The starting design is an antibody Fv that sits against a mostly helical patch of a Caulobacter chemoreceptor zinc-binding domain-containing protein. All structures and binding outcomes here are predicted by computer, and none has been measured.

Target: MDLTEEAHAHARIYNELVDAVADKRQVDAAKLRADRQCNTGQWLHGPLQQRWAGNHTYLNCVEAHREFHQAAAEVADLINRGEYAEANRRLRNGNRLSMASSGLTTAFRRIRLALDTVTA

Starting design: VH: EVQLVQSGAEVKKPGSSVKVSCKASGGTFDRAEISWVRQAPGQGLEWMGVIIPLIDTTNYAQKFQGRVTITADESTSTAYMELSSLRSEDTAVYYCAREDFSLIQRGFHYWGQGTLVTVSS VL: NFMLTQPHSVSESPGKTVTISCTRSSGSIGKLIAQWYQQRPGSAPTTVIYENSKRPSGVPDRFSGSIDSSSNSASLTISGLKTEDEADYYCQSEDFIKTIYVFGGGTKLTVL

The two are predicted to dock like this:
């Protein structure tokens, strides 16, 4: 698993929400909420879970990933209801989604270091 | 502040099953690892198994594999332990105990009050 | 998987110091990280030491913990013993890969 690539993939979700607000486009909030269905989620709940289920670095990564998807889906729900001013506010730094994005990047870095230590 | 409240004492016959509940208050289950630990009269603490609700995963001590089932309901913040095919040596106080992985701290810092299960004919 | 061995009982006079050992069975992989619980009769256990040497809020600093990697063991030390310290003490550790938790057999502390 390339966790740098996965961090970029989740950052692109953030940017897609910014663009969707600007374009007044509908977004698939149910897809965003389904954290287990993306490439990262399938890895976390598939092979990595079987190997690392009790590891706190792993568990914190799972929780950070779910929080990101829930925060993104919250913004998507606002966009889909036409609440664009509120969606813009929620996208600013210091709000749930920006904090979740930072937390997820940190969690990816930590789990990568833990995996490198085991394989070394 | 997290508090764990367990269901009340039970008297059971050999061969039956018991299901003990453990409700968390003052916190959420989304960062919890809930273990069940029993203590027979005059004996030590014996770990039975754990549930991690975030990932819907259980693991059991080999001694109890096949007889114990641990479940959780995140919507009610309640964990359950069911022990089947009860024998007199299953008479014990059953505790739920919680470890919070979000604090990056090891250890069962929260314990339920215990549930006495008595198995007699 | 592994076992944690404690002495069955220890005793000491008020004001003195006691040390309770906890030895992990040989062949275990990884750093030993031990927790210590105090249990008074009729009560649920409470944490007195976690992660080898850390005290939860409210636990007096006369409770201390240490680890000896060369002997694969942990120790709980209680200085300035008080009669209220009379209890059973359990060490506990885990296998961080297999999600397995193990308790020691317990040590009855008597304060005479």
């Amino acid at each position: 698993m390339d966790l740098t690539e996965e961090a970029h993939a989740h950052a692109r979700i953030y940017n897609e929400l910014v663009d969707a607000v600007a374009d007044k486009r509908q977004v698939d909030a149910a897809k965003l909420r389904a954290d287990r269905q993306c490439n990262t989620g399938q890895w976390l709940h598939g092979p990595l879970q079987q190997r690392w289920a009790g590891n706190h670095t792993y568990l914190n990564c799972v929780e950070a990933h779910r929080e990101f998807h829930q925060a993104a889906a919250e913004v998507a729900d606002l966009i889909n209801r036409g609440e664009y001013a509120e969606a813009n506010r929620r996208l600013r730094n210091g709000n749930r989604l920006s904090m979740a994005s930072s937390g997820l990047t940190t969690a990816f870095r930590r789990i990568r270091l833990a995996l490198d230590t085991v394989t070394a | 502040e997290v508090q764990l409240v367990q269901s009340g004492a039970e008297v059971k016959k050999p061969g039956s099953s018991v299901k003990v509940s453990c409700k968390a208050s003052g916190g959420t289950f989304d960062r919890a690892e809930i273990s069940w630990v029993r203590q027979a009269p005059g004996q030590g603490l014996e770990w039975m198994g754990v549930i991690i609700p975030l990932i819907d995963t259980t693991n059991y001590a080999q001694k109890f594999q096949g007889r114990v089932t641990i479940t959780a309901d995140e919507s009610t913040s309640t964990a359950y332990m069911e022990l089947s095919s009860l024998r007199s040596e299953d008479t014990a106080v059953y505790y739920c105990a919680r470890e919070d992985f979000s604090l990056i701290q090891r250890g069962f810092h929260y314990w339920g009050q215990g549930t006495l299960v008595t198995v007699s004919s | 998987n592994f076992m944690l061995t404690q002495p069955h009982s220890v005793s000491e006079s008020p004001g003195k110091t006691v040390t309770i050992s906890c030895t992990r069975s040989s062949g275990s992989i990884g750093k030993l990280i031990a927790q210590w619980y105090q249990q008074r009769p009729g009560s649920a256990p409470t944490t007195v030491i976690y992660e080898n040497s850390k005290r939860p809020s409210g636990v007096p600093d006369r409770f201390s913990g240490s680890i000896d990697s060369s002997s694969n063991s942990a120790s709980l030390t209680i200085s300035g013993l008080k009669t209220e310290d009379e209890a059973d003490y359990y060490c506990q550790s885990e296998d961080f890969i297999k999600t397995i938790y193990v308790f020691g057999g317990g040590t009855k502390l008597t304060v005479l």

Antibody residues are marked HC (heavy chain) or LC (light chain) and numbered sequentially along each chain; unmarked residues belong to the target. In CDR-H2, HC Ile52, Leu54 and Ile55 cover a nonpolar surface around the target's Leu59 and Val62. In CDR-H3, HC Glu99, Phe101 and Arg106 gather around the target's His56. HC Arg31 forms a salt bridge with Glu63. Each design is compared with the template, the best design so far.

HC S102L + LC T99L ranks far lower than the start. HC Ser102 in CDR-H3 only grazes Asn60, while LC Thr99 in CDR-L3 hydrogen-bonds to the backbone of Gly54. Leucine adds bulk at both sites and lacks the hydroxyl for that bond, but the variant cannot be placed reliably, so the cause is uncertain.

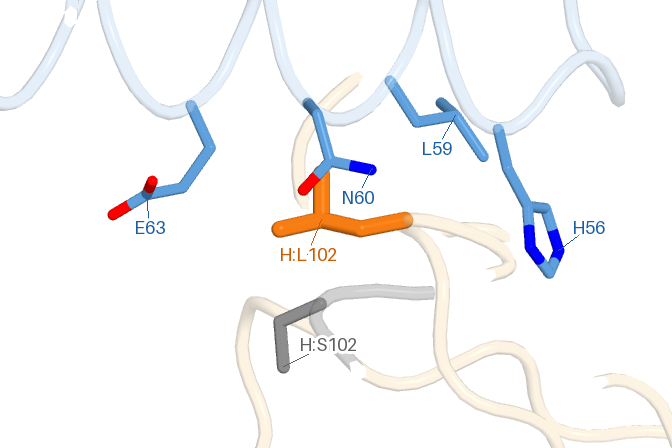
HC S102L laid onto the template's pose, with the old side chain gray, the new one orange and target His56, Leu59, Asn60 and Glu63 blue. The close-ups each come from a single predicted structure, whose polar contacts are dashed; the discussion ignores those that don't recur across predictions.

HC D30R + I104N ranks higher and becomes the template. In CDR-H1, HC Asp30 hardly reaches the target, whereas arginine forms salt bridges with Glu63 and Glu67. HC position 104 in CDR-H3 stays peripheral, and HC Asp56 gains a salt bridge with Arg36. A positive charge facing the acidic residues is the likely benefit, though neither swap is tested alone.

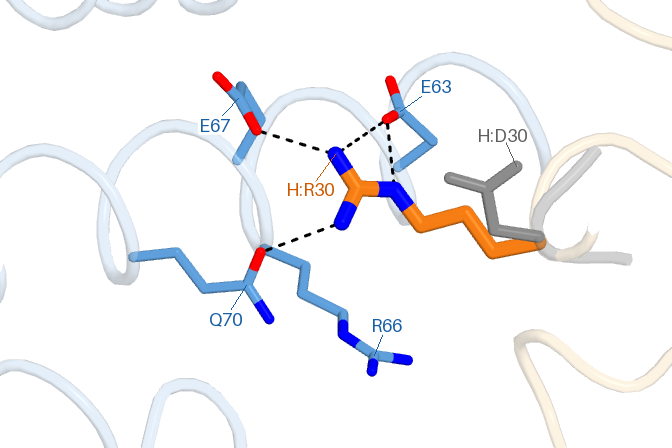
HC D30R with target Glu63, Arg66, Glu67 and Gln70.

LC F96Q leaves the ranking about level and is not kept. Glutamine at this CDR-L3 site replaces faint contact with Gly54 and Asn55 by a backbone-to-backbone hydrogen bond with Gly54, which does not involve the new side chain.

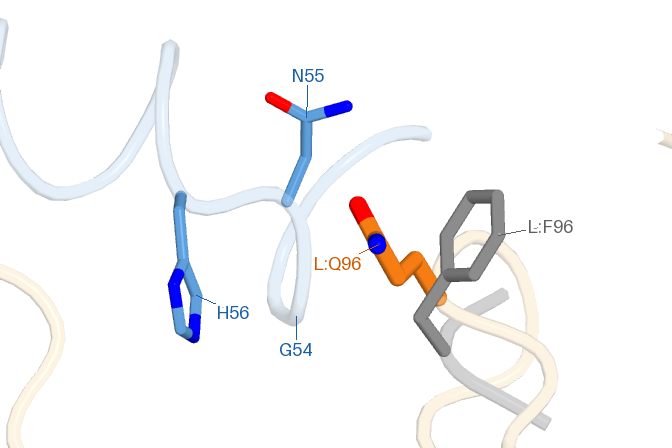
LC F96Q beside target Gly54, Asn55 and His56.

With HC E33I, the design ranks better and takes over as the template. HC Glu33 in CDR-H1 hydrogen-bonds to His56 and lies against Leu59. Isoleucine keeps only the Leu59 contact, while HC Glu99 now bonds to His56 and HC Leu54 also reaches Leu59. A nonpolar side chain probably suits this leucine's surroundings better than a carboxylate.

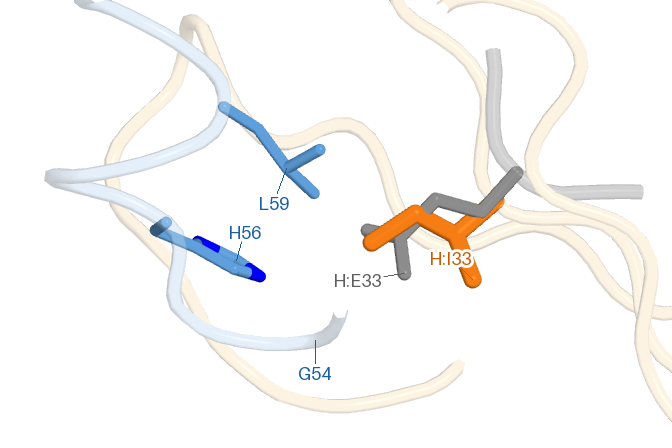
HC E33I with target Gly54, His56 and Leu59.

HC I33E + LC I97Q ranks worse, so the template stays. The restored glutamate bonds to His56 again, but the HC Glu99 bond to His56 and the HC Leu54 contact with Leu59 disappear. In CDR-L3, LC Gln97 largely loses the isoleucine's contact with Arg51. Undoing the previous gain is the simplest explanation.

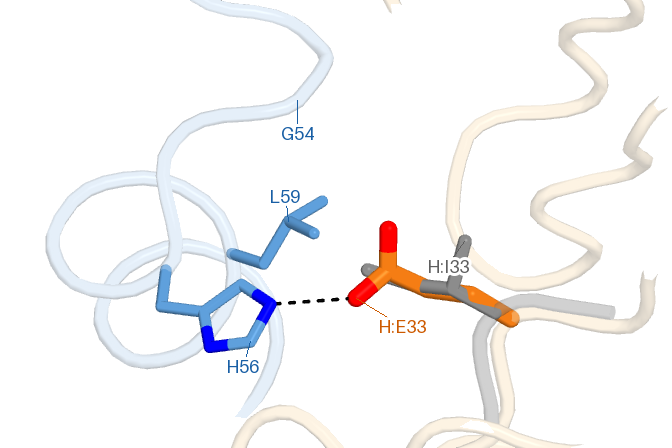
HC I33E with target Gly54, His56 and Leu59.

The swap HC I55H ranks far lower. HC Ile55 nestles among Gln49, Ala53, Tyr58, Leu59 and Val62. Histidine adds a hydrogen bond to the Ala53 backbone but loses Tyr58 and Val62, and HC Glu99 no longer rests against His56. The flat, polar ring seems a poor match for this largely hydrophobic site.

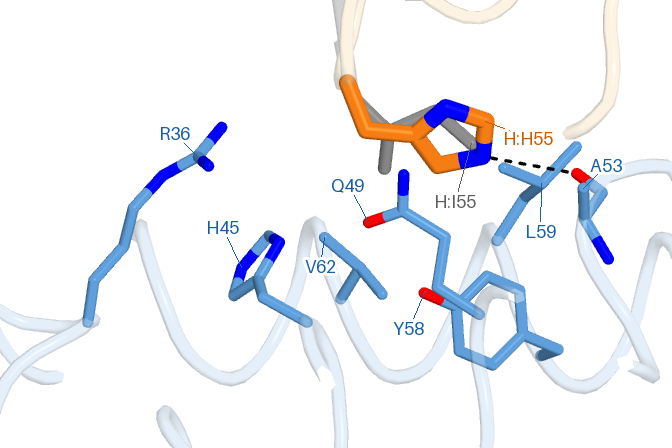
HC I55H among target Gln49, Ala53, Tyr58, Leu59 and Val62.

HC I55R + S102Y ranks far worse than the template. No dependable pose emerges, so the new contacts are unknown. Arginine would put a charge in the nonpolar site of HC Ile55, and tyrosine would add bulk near Asn60. Either could be responsible.

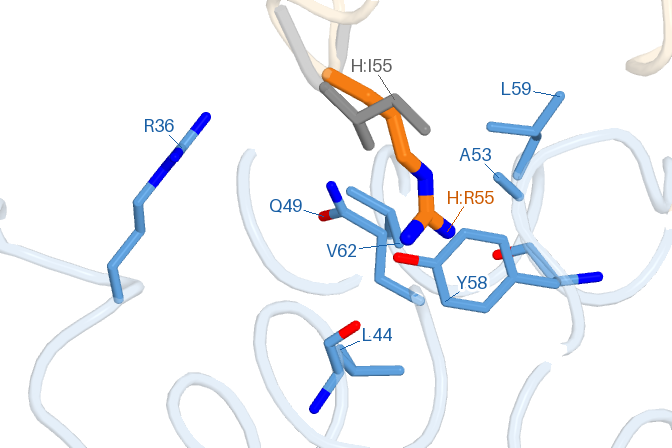
HC I55R laid onto the template's pose, with target Gln49, Ala53, Tyr58, Leu59 and Val62.

A design carrying HC I33M + F101L ranks far lower. Methionine preserves the contact with Leu59. HC Phe101 spans His56, Leu59, Asn60 and Glu63 and bonds through its backbone to Asn60, while leucine retains only His56 and Leu59. Loss of the broad ring is the more likely cause.

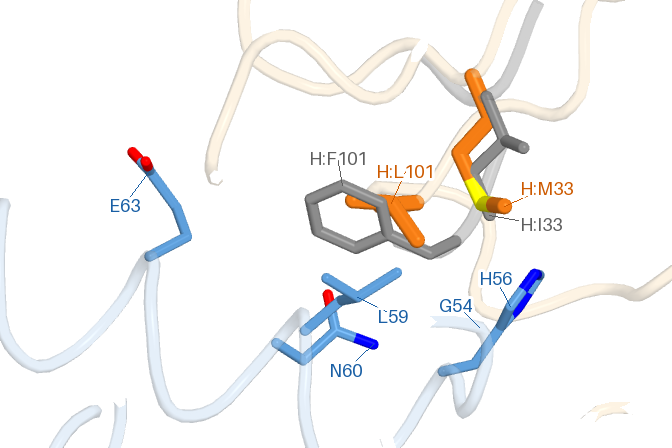
HC I33M + F101L with target His56, Leu59, Asn60 and Glu63.

HC L54M + F101K ranks lower. Methionine touches Leu59, Val62 and Glu63 just as leucine does, but lysine holds none of the ring's contacts steadily. The salt bridge from HC Arg31 to Glu63 also goes. The missing aromatic side chain is again the main suspect.

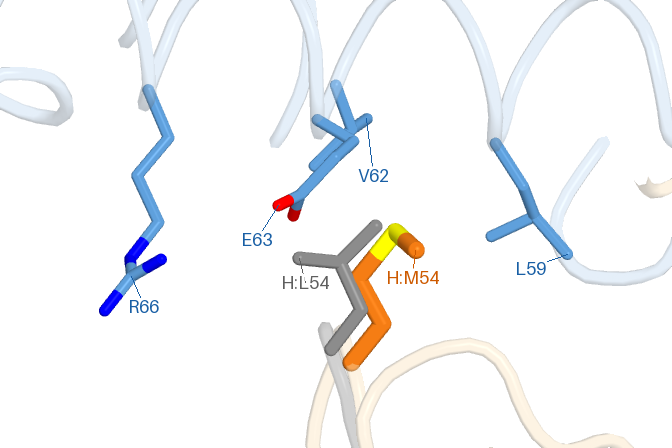
HC L54M beside target Leu59, Val62, Glu63 and Arg66.

HC Q105I ranks about the same and is not carried forward. Both side chains merely brush His56 from CDR-H3. Elsewhere, a new bond from the HC Leu54 backbone to Arg66 may offset a lost salt bridge between HC Arg30 and Glu63.

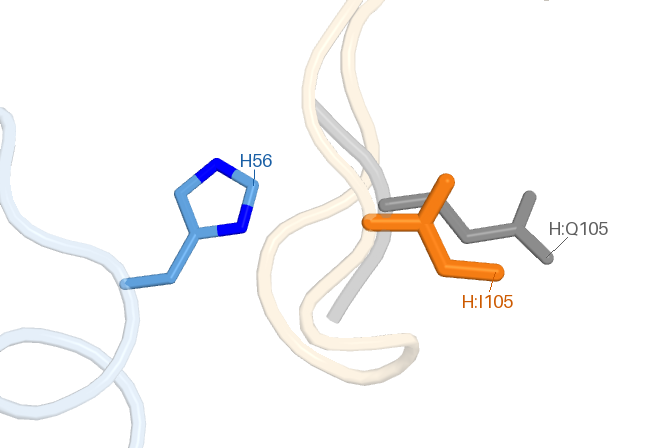
HC Q105I near target His56.

Combining HC R31K + LC I97S gives a design that ranks higher, and it becomes the template. Lysine still lies against Glu63 but lacks the arginine's salt bridge, and serine gives up most of the contact with Arg51. These local losses do not explain the gain. It may arise nearby, where HC Asn104 now hydrogen-bonds to Asn60 and HC Arg30 settles against Arg66 despite their like charges.

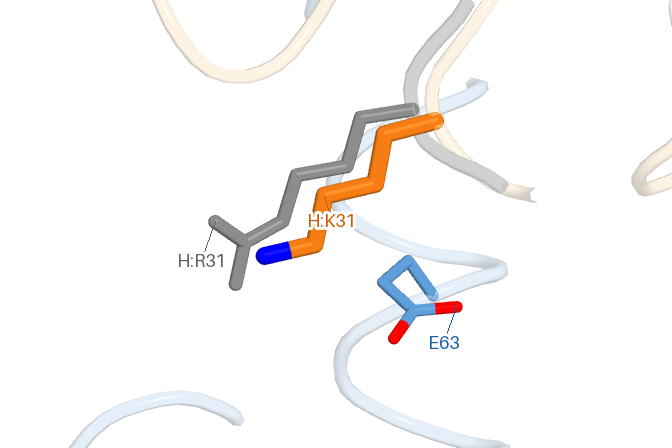
HC R31K beside target Glu63.

HC K31H + D56E ranks roughly level with the template, which is retained. Histidine meets Glu63 as lysine does. In CDR-H2, HC Asp56 has no lasting contact in this template, and the longer glutamate reaches Arg36 to form a salt bridge, with no evident net benefit.

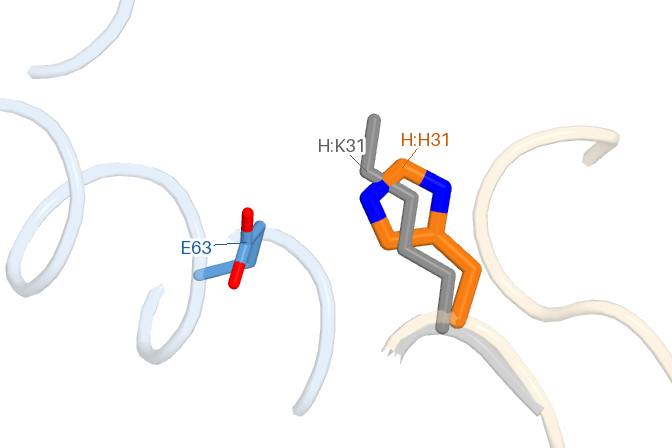
HC K31H beside target Glu63.

With HC F101G + R106K, the design ranks far worse. Glycine removes the ring and barely meets His56 and Asn60. HC Arg106 leans on His56 and bonds to the Gly54 backbone, whereas lysine only skims His56. The bond to Asn60 from HC Asn104 gives way to one from HC Lys31. Together the swaps appear to strip away much of the CDR-H3 contact surface.

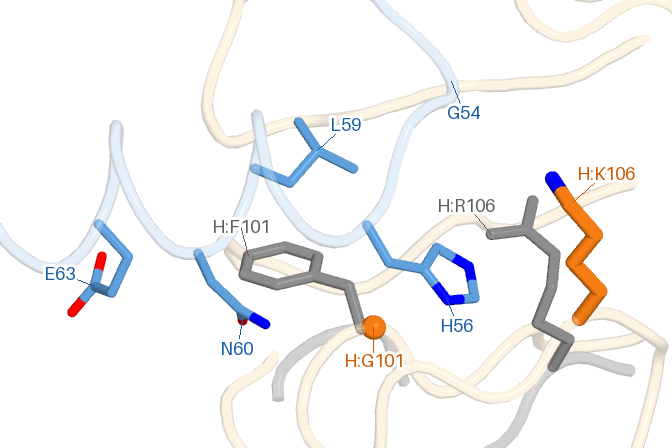
HC F101G + R106K with target Gly54, His56, Leu59, Asn60 and Glu63.

HC F101W + R106Y ranks worse. Tryptophan keeps the phenylalanine's contacts, and tyrosine stays against His56, bonding to that residue's backbone instead of Gly54. However, HC Lys31 leaves Glu63, and the hydrogen bonds from HC Glu99 to His56 and HC Asn104 to Asn60 are lost. The bulkier rings may displace their neighbours.

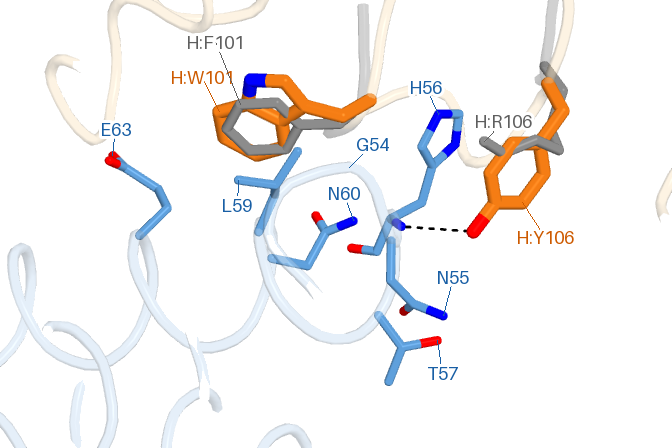
HC F101W + R106Y with target Gly54, His56, Leu59, Asn60 and Glu63.

LC S53K + T99L makes little difference to the ranking, and the template stands. Neither serine nor lysine at the CDR-L2 site engages the target, and LC position 99 only grazes Ala53 and Gly54 before and after. This points to HC S102L as the problem in the earlier pairing with LC T99L, although LC Thr99 is more engaged in that starting pose.

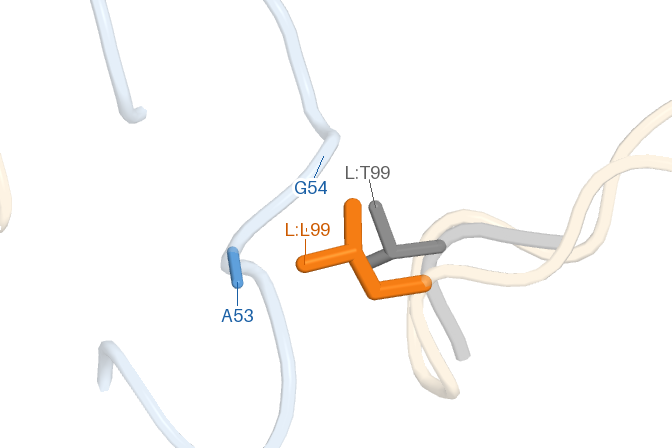
LC T99L near target Ala53 and Gly54.

The best design overall carries HC D30R + R31K + E33I + I104N + LC I97S. It ranks far higher than the start, and its interface is predicted with confidence.

Final design: VH: EVQLVQSGAEVKKPGSSVKVSCKASGGTFRKAIISWVRQAPGQGLEWMGVIIPLIDTTNYAQKFQGRVTITADESTSTAYMELSSLRSEDTAVYYCAREDFSLNQRGFHYWGQGTLVTVSS VL: NFMLTQPHSVSESPGKTVTISCTRSSGSIGKLIAQWYQQRPGSAPTTVIYENSKRPSGVPDRFSGSIDSSSNSASLTISGLKTEDEADYYCQSEDFSKTIYVFGGGTKLTVL

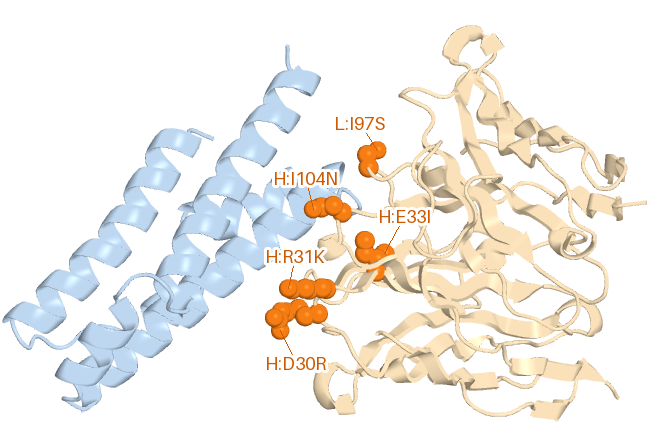
The final complex, with the target pale blue, the antibody pale orange and the side chains that differ from the start as orange spheres.

The predictions favor a binder that covers Leu59, Tyr58 and Val62 with nonpolar side chains. Single swaps support isoleucine at HC positions 33 and 55, with HC Ile52 and HC Leu54 completing the cluster. Phenylalanine is preferred at HC position 101, lying across His56, Leu59, Asn60 and Glu63. Every design replacing it ranks lower, though each also carries another swap.

Around this core, the favored arrangement has HC Arg30 pairing with Glu63, HC Glu99 and HC Arg106 holding His56, and HC Asn104 bonding to Asn60. The light-chain edge and HC position 105 appear more tolerant. The predictions argue against polar or charged residues in the nonpolar cluster and, less certainly, against bulk at HC position 102. An extra hydrogen bond or salt bridge at the rim does not reliably improve predicted binding.